# Designing a minibinder against a DUF4145 domain-containing protein

The target is a DUF4145 domain-containing protein from Pseudomonadota.

Target sequence: MAESITLQIDPEAEVRIERVRKHLPSGSDLTLIALKGHLLAEEALDDLIRFYCKNPEHLADVEIRFQVKTRLARALSDHVVWPGLWPLLDALNTVRNDLAHNLDSPKLKDRINRFLVLRKELAPLLNDPKIDPSNWDAIAERFRSDISLLLGQLTGAGMMVRTLESQAQPIIPTDAAQ

Starting binder sequence: MDYLDELVEKVEENLGRKLTEEQRKEIIEKARKLIDKFAEKLGDESEEYKKQLARPPAGYFFLNIKFN

Here is the predicted structure of the unmutated complex.
């Protein structure tokens, strides 16, 4: 019997993307995009933390702030997780905190622009032109797209951890010959 | 070549195995279809966005890889 690798589409990935499509708004309501995107990011971040933990039940029902979750996930992660996740999560959290503390947020658009600039610096697109700062429909579309990219990277990290534990973890001992 | 070649190389590295050419083509074809589908659902079908969406580990969540 020949050894083989079975390749299947992970149905949990389809469920996750459908949650993003369903709940991340498609309009130009920047506040709603930020709030829903932050909630989706926290869900994915929670999953990533649990998948890295040896004993995740000890985190059940513990209230942990988003910023602390970001630092915990970073402390648990290794080189296979894209390091751009952490500053982008922090920037998204800054947008959400501004909304939580201000009934009127005159700096919301500036906070969102800082998130977009940071994504451009960390993960540049080939054709990543400046968006007219007065074109808030275009800004909202880019913000939603960059949040979706962040959510995809978080989800992928979680699925990788779950998937690779059923497979060999080749740790090549580089110091064994020294 | 294909922007998904880096995904396959990362898969091979993490599995500790080389894939056959047929397995490599199958992964690329399935991943491309899913990335195209989800880029459309997410409203940005540019090749640059698809490349960033496909960057590992995100590309991994489209696949369930198991040894038999």
């Amino acid at each position: 019997m020949a050894e083989s690798i079975t390749l299947q589409i992970d149905p949990e990935a389809e469920v996750r993307i459908e949650r993003v499509r369903k709940h991340l708004p498609s309009g130009s309501d920047l506040t709603l995009i930020a709030l829903k995107g932050h909630l989706l990011a926290e869900e994915a971040l929670d999953d990533l933390i649990r998948f890295y933990c040896k004993n995740p039940e000890h985190l059940a029902d513990v209230e942990i702030r988003f910023q602390v979750k970001t630092r915990l996930a970073r402390a648990l992660s290794d080189h296979v997780v894209w390091p751009g996740l952490w500053p982008l999560l922090d920037a998204l959290n800054t947008v959400r905190n501004d909304l939580a503390h201000n009934l009127d947020s005159p700096k919301l658009k500036d906070r969102i622009n800082r998130f977009l600039v940071l994504r451009k610096e960390l993960a540049p697109l080939l054709n990543d032109p400046k968006i007219d700062p007065s074109n808030w429909d275009a800004i909202a579309e880019r913000f939603r797209s960059d949040i979706s990219l962040l959510l995809g990277q978080l989800t992928g990290a979680g699925m990788m951890v779950r998937t690779l534990e059923s497979q060999a973890q080749p740790i090549i001992p580089t110091d064994a010959a020294q | 070549m294909d922007y998904l070649d880096e995904l396959v190389e990362k898969v091979e590295e993490n599995l500790g195995r080389k894939l056959t050419e047929e397995q490599r083509k199958e992964i690329i074809e399935k991943a491309r279809k899913l990335i195209d589908k989800f880029a459309e659902k997410l409203g940005d079908e540019s090749e640059e966005y698809k490349k960033q969406l496909a960057r590992p580990p995100a590309g991994y969540f489209f696949l369930n890889i198991k040894f038999n």

Every structure and binding outcome here comes from computation, not measurement.

## The binder's helix 3, helix 4 and strand

Is the P57I variant worse at binding the target than the starting design?

Prediction: No, it is about equivalent. In helix 4, the binder's P57 rests against target G156, A157 and M160. Isoleucine is also nonpolar, but its placement is too uncertain to interpret. The starting sequence remains the working design.

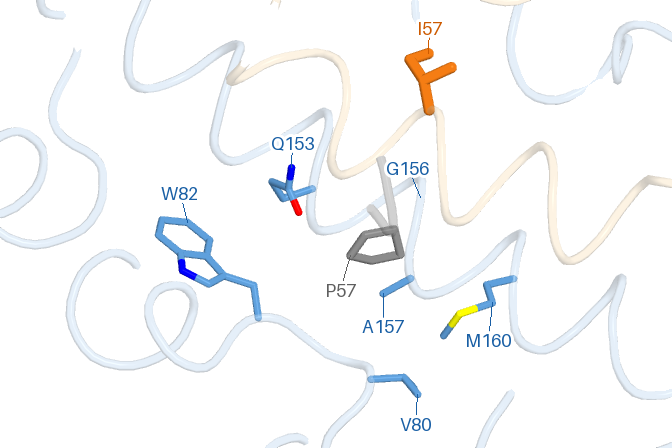
P57I overlaid on the earlier pose near target G156, A157 and M160, with the old side chain gray, the new one orange and target residues blue. These views use one predicted model apiece and draw its polar contacts as dashes; the discussion ignores those that don't recur across predictions.

Does E48L weaken or strengthen binding?

Prediction: It weakens it. The binder's E48, in helix 3, lies against target L125 and L126 and hydrogen-bonds to N127. Leucine cannot make that side-chain bond, a possible cause, although the variant has no reliable pose. E48 stays.

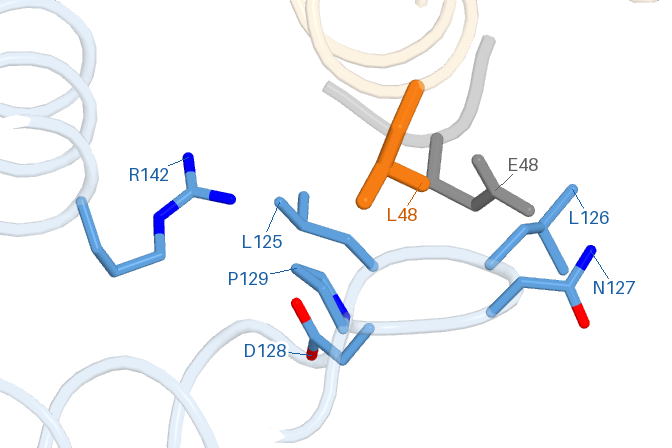
E48L beside target L125, L126 and N127.

Is binding preserved with E48K and I65Q together?

Prediction: No, it is reduced. The binder's position 48 reverses charge, while its strand residue I65, which touches target L7, turns polar. Either could be responsible, and no dependable model of the complex emerges. Neither is kept.

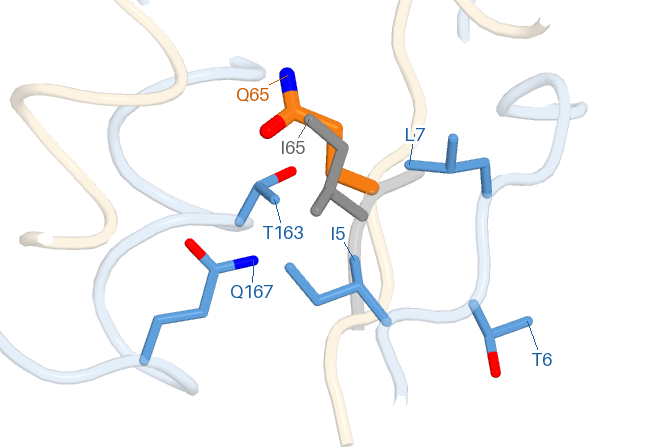
I65Q overlaid on the earlier pose near target I5, L7 and Q167.

Will the target be bound less tightly after Y49F?

Prediction: No, far more tightly. In helix 3, the binder's Y49 touches target S145 and hydrogen-bonds to its backbone. Phenylalanine instead settles against target S148 and L149, while binder L42 gains backbone hydrogen bonds to target R144 and S148. Shedding the hydroxyl probably lets the ring sit better on this helix, despite some contacts lost elsewhere. Y49F enters the working design.

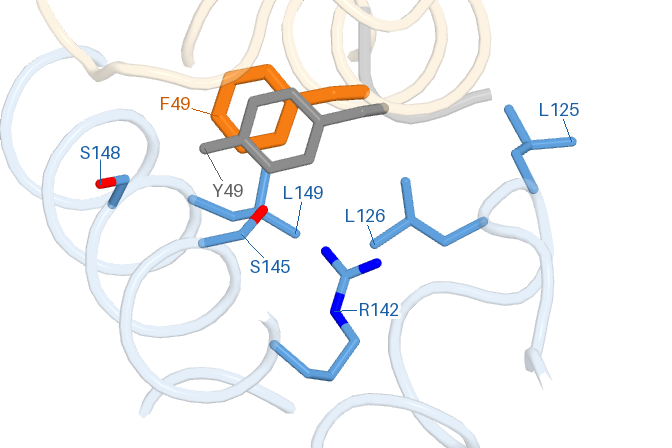
Y49F among target S145, S148 and L149.

Is the effect of F61Y on affinity enhancing, neutral or detrimental?

Prediction: Enhancing. The binder's F61, in helix 4, contacts target M159. Tyrosine keeps that contact and extends to M160 and T163. Its hydroxyl shows no hydrogen bond, so broader packing is the likelier benefit. F61Y is carried forward.

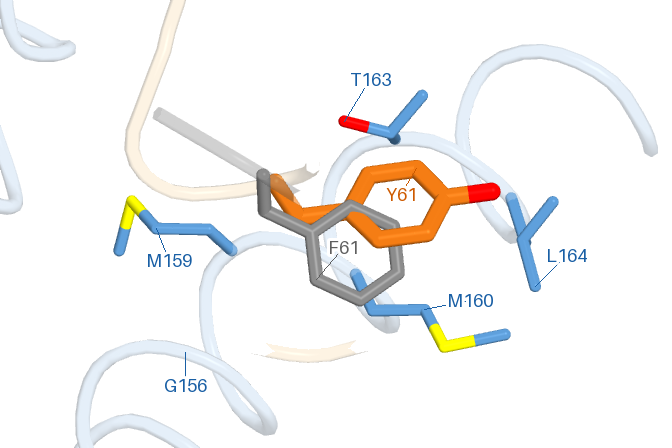
F61Y beside target M159, M160 and T163.

Briefly, what do P57L and N64A together do to binding?

Prediction: They impair it severely. The binder's P57 touches target M160, and its N64 pairs backbone to backbone with target Q8 while leaning on D10. The changes remove a rigid proline and shorten a strand side chain, but with no trustworthy pose their effects cannot be separated. Both are dropped.

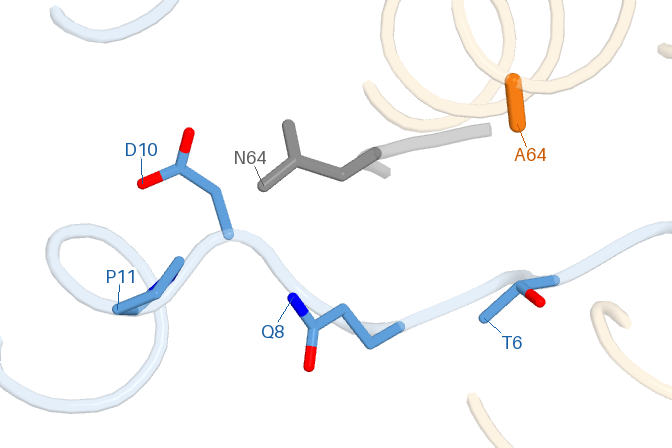
N64A overlaid on the earlier pose near target Q8 and D10.

## The binder's helix 2 and central contacts

Is the variant with E26K and F38E worse at binding than the working design?

Prediction: Yes, much worse. In helix 2, binder E26 touches target I5, and binder F38 covers target I9 and I17. Putting a charge against those last two isoleucines is plausibly costly, but the reversal at 26 may also matter, and the pose is uncertain. Neither change is kept.

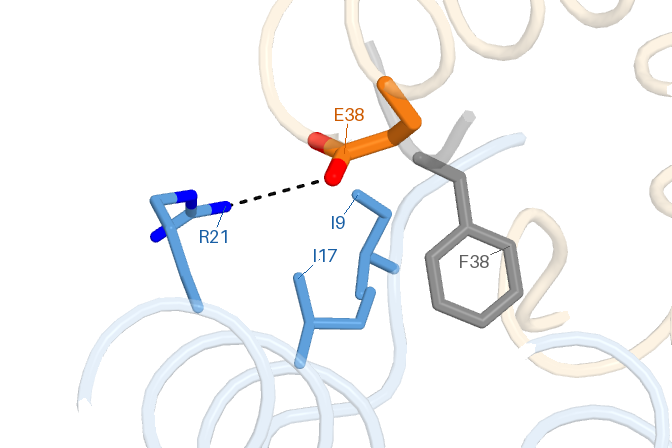
F38E near target I9, I17 and R21.

Do A58S and L63Q together weaken or strengthen binding?

Prediction: They weaken it greatly. The binder's A58, in helix 4, sits against target G156, whereas serine hydrogen-bonds to Q153. On the binder's strand, L63 only grazes target residues 7 to 10, and glutamine finds no lasting partner. Binder Y61 also loses target M160 and T163, and binder F62 loses target G152. The new hydrogen bond apparently cannot offset the lost packing, and both changes are discarded.

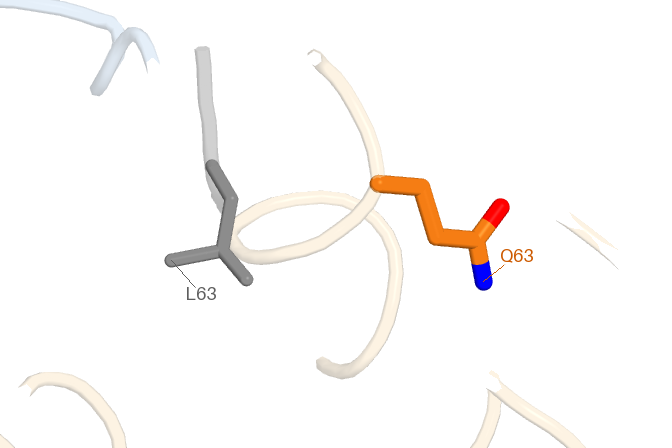
L63Q, with the old binder overlaid on the new pose and no target residue near enough to draw.

Is binding preserved in the Q52F variant?

Prediction: No, it is sharply reduced. The binder's Q52, in helix 3, contacts target A123, L126 and L149. Phenylalanine loses L126 but adds W82, L125 and Q153, keeping a backbone hydrogen bond to Q153. Binder E48 loses its contact with target N127. These shifts do not readily explain so large a drop. Q52 stays.

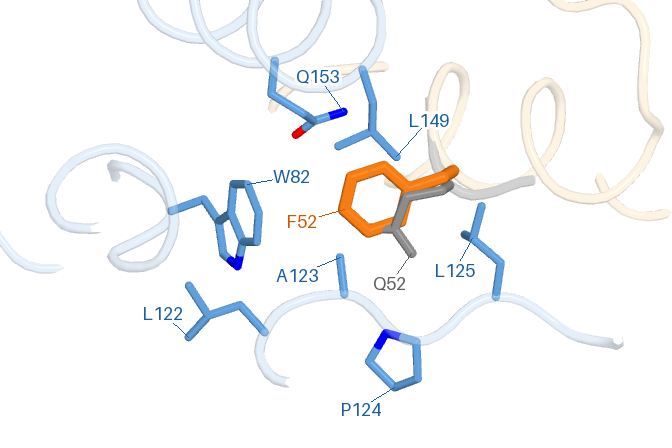
Q52F among target W82, A123, L125, L149 and Q153.

Will the target be bound less tightly after D44L?

Prediction: Yes, far less tightly. The binder's D44, in the loop between helices 2 and 3, hydrogen-bonds to target S145. Leucine trades that bond for contact with S148. Binder F49 loses target S148, and binder L42 loses its backbone bond to target R144. Aspartate seems to hold this loop in place, and it is retained.

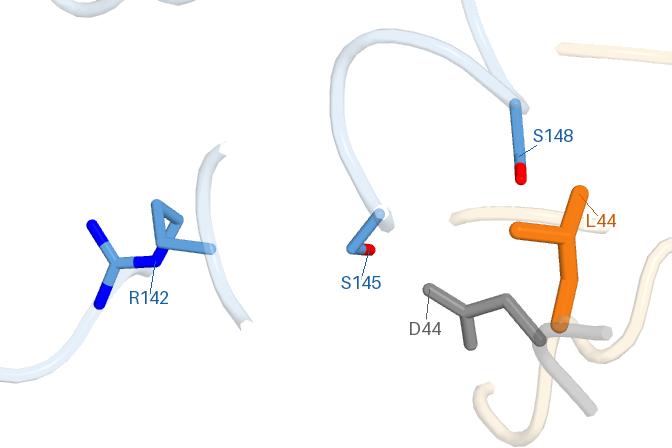
D44L near target R142, S145 and S148.

Is the effect of F62L on affinity enhancing, neutral or detrimental?

Prediction: Enhancing. In helix 4, the binder's F62 lies across target G152, T155 and G156. Leucine keeps the latter two, and binder L53 takes over target G152. Binder K37 gains target I9, although contacts with target E3 and I5 are lost. A smaller side chain may let the helices nestle more comfortably. F62L joins the working design.

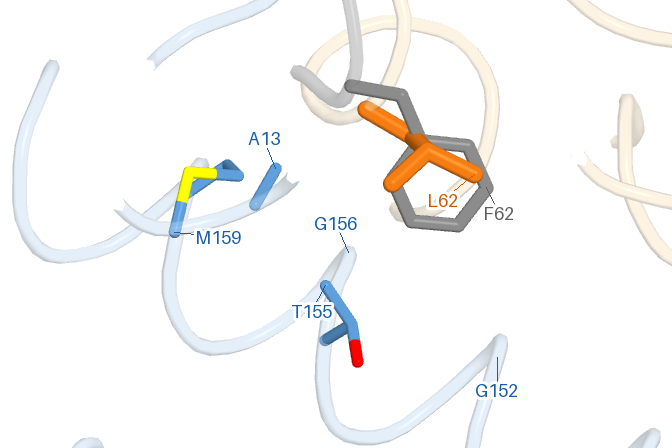
F62L beside target G152, T155 and G156.

Briefly, what do Q52F and A58G together do to binding?

Prediction: They impair it badly. At binder position 52, phenylalanine gives up target L126 and gains W82 and Q153. The binder's A58 touches target W82 and G156, whereas glycine hardly reaches G156. Glycine also tends to destabilize helices, though this variant alone cannot assign the blame. Neither change is adopted.

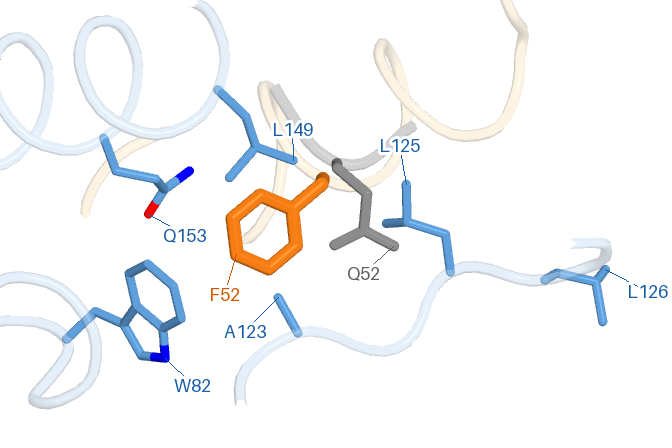
Q52F near target W82, A123, L149 and Q153.

Is Q52F alone, now with L62 present, worse at binding than the working design?

Prediction: Yes, it is worse. The ring keeps target A123 and L149 and exchanges L126 for L122 and Q153, while binder N64 loses a hydrogen bond to the backbone of target Q8. The contacts offer no clear cause. The milder drop suggests that A58G adds harm in the previous variant. Q52 stays.

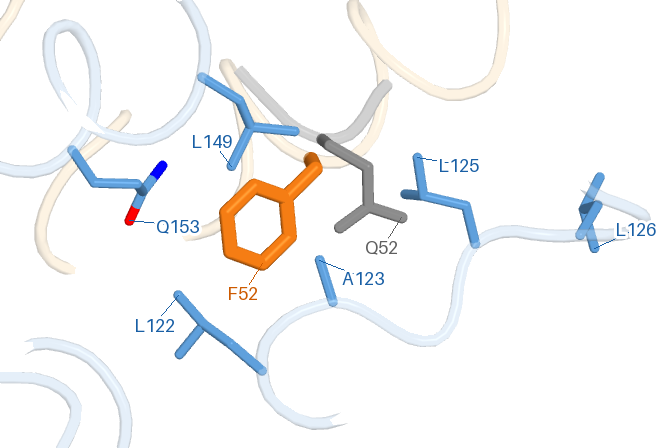
Q52F near target L122, A123, L149 and Q153.

## Contacts with the target's N-terminal strand and beyond

Do L19N and I27P together weaken or strengthen binding?

Prediction: They weaken it greatly. The binder's loop residue L19 just brushes target I5, and I27 in helix 2 rests on it. Proline could disrupt that helix, and asparagine could disturb the binder's own packing, but the variant yields no credible pose to check. Both are rejected.

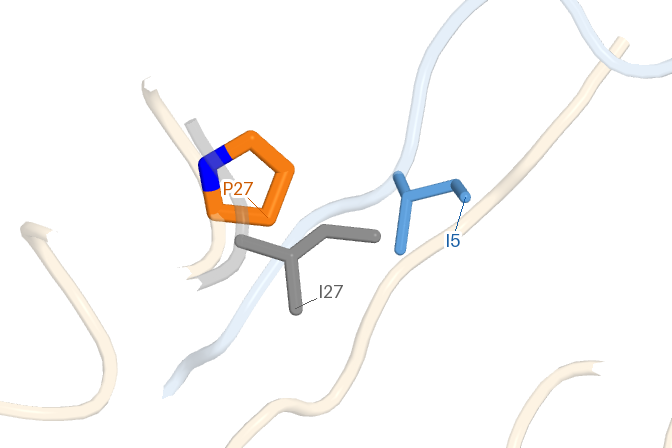
I27P overlaid on the earlier pose beside target I5.

Is binding preserved with F38I and Q52F together?

Prediction: Preserved and improved. The binder's I38 covers target I9 and I17, as phenylalanine does. Its F52 contacts target A123 and L149, with a backbone hydrogen bond to Q153. Binder Q23 regains target E3 and I5, and binder E26 regains I5, while binder N64 loses some contact with target Q8.

Because Q52F alone does worse on this same background, F38I appears to make the difference, perhaps by letting helix 2 reseat. It is not tested alone, so the gain may need both. The pair enters the working design.

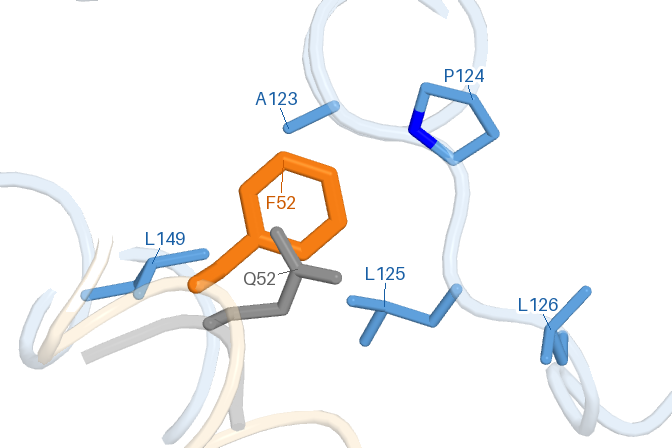
Q52F near target A123, L125 and L149.

Will the target be bound less tightly after I38M and N64A?

Prediction: Yes, far less tightly. At binder position 38, methionine still touches target I9 and I17. On the binder's strand, A64 only skims the target, losing the backbone pairing with Q8 and the packing against D10, and neighbouring L63 loses target I9. A loosened strand is a plausible cause, but methionine may contribute. Neither change is kept.

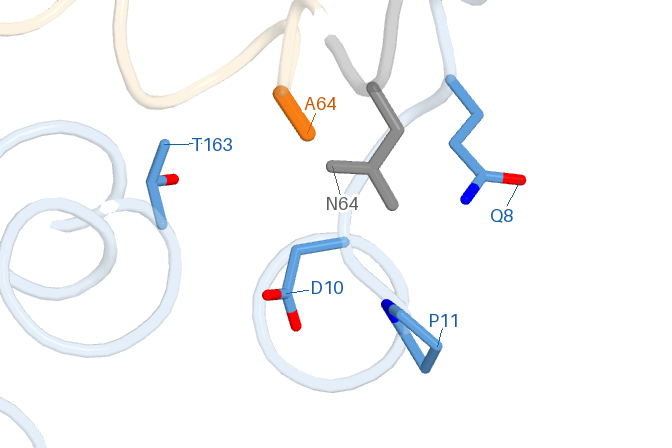
N64A near target Q8, D10 and P11.

## What the target wants from a binder

The best design overall carries F38I, Y49F, Q52F, F61Y and F62L, and is predicted to bind far better than the start, with a confidently modelled interface.

Final binder sequence: MDYLDELVEKVEENLGRKLTEEQRKEIIEKARKLIDKIAEKLGDESEEFKKFLARPPAGYYLLNIKFN

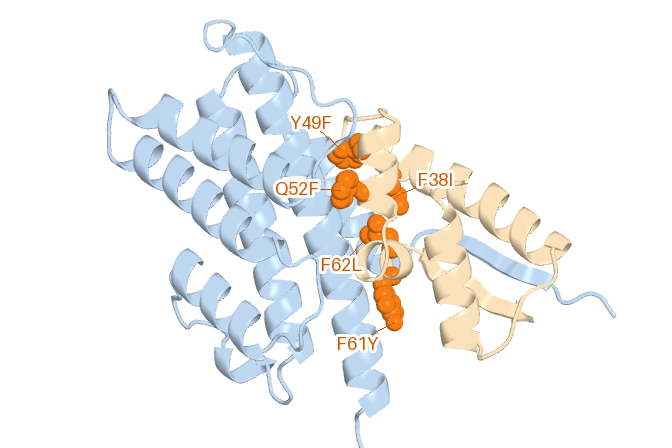
The final complex, with the target pale blue, the binder pale orange and side chains that differ from the start as orange spheres.

The predictions favor a binder that pairs with the target's N-terminal strand and packs against its helices. Binder N64, K66 and N68 make backbone hydrogen bonds to target Q8, T6 and S4, while nonpolar binder I27, L34, I38 and I65 cover target I5, L7, I9 and I17.

Against the long target helix, the binder does best with phenylalanine at 49 on S148 and L149, tyrosine at 61 on M159, M160 and T163, and leucine at 62 on T155 and G156. Binder A58 suits the close approach to target G156. Phenylalanine at 52 is favored only alongside I38.

Acidic side chains remain preferred at binder 44, by target R142 and S145, and at binder 48, near target L125 and L126. The predictions argue against leucine at either position. Paired changes give more tentative warnings against charge at 38, proline at 27, serine or glycine at 58, glutamine at 63 or 65, and alanine at 64.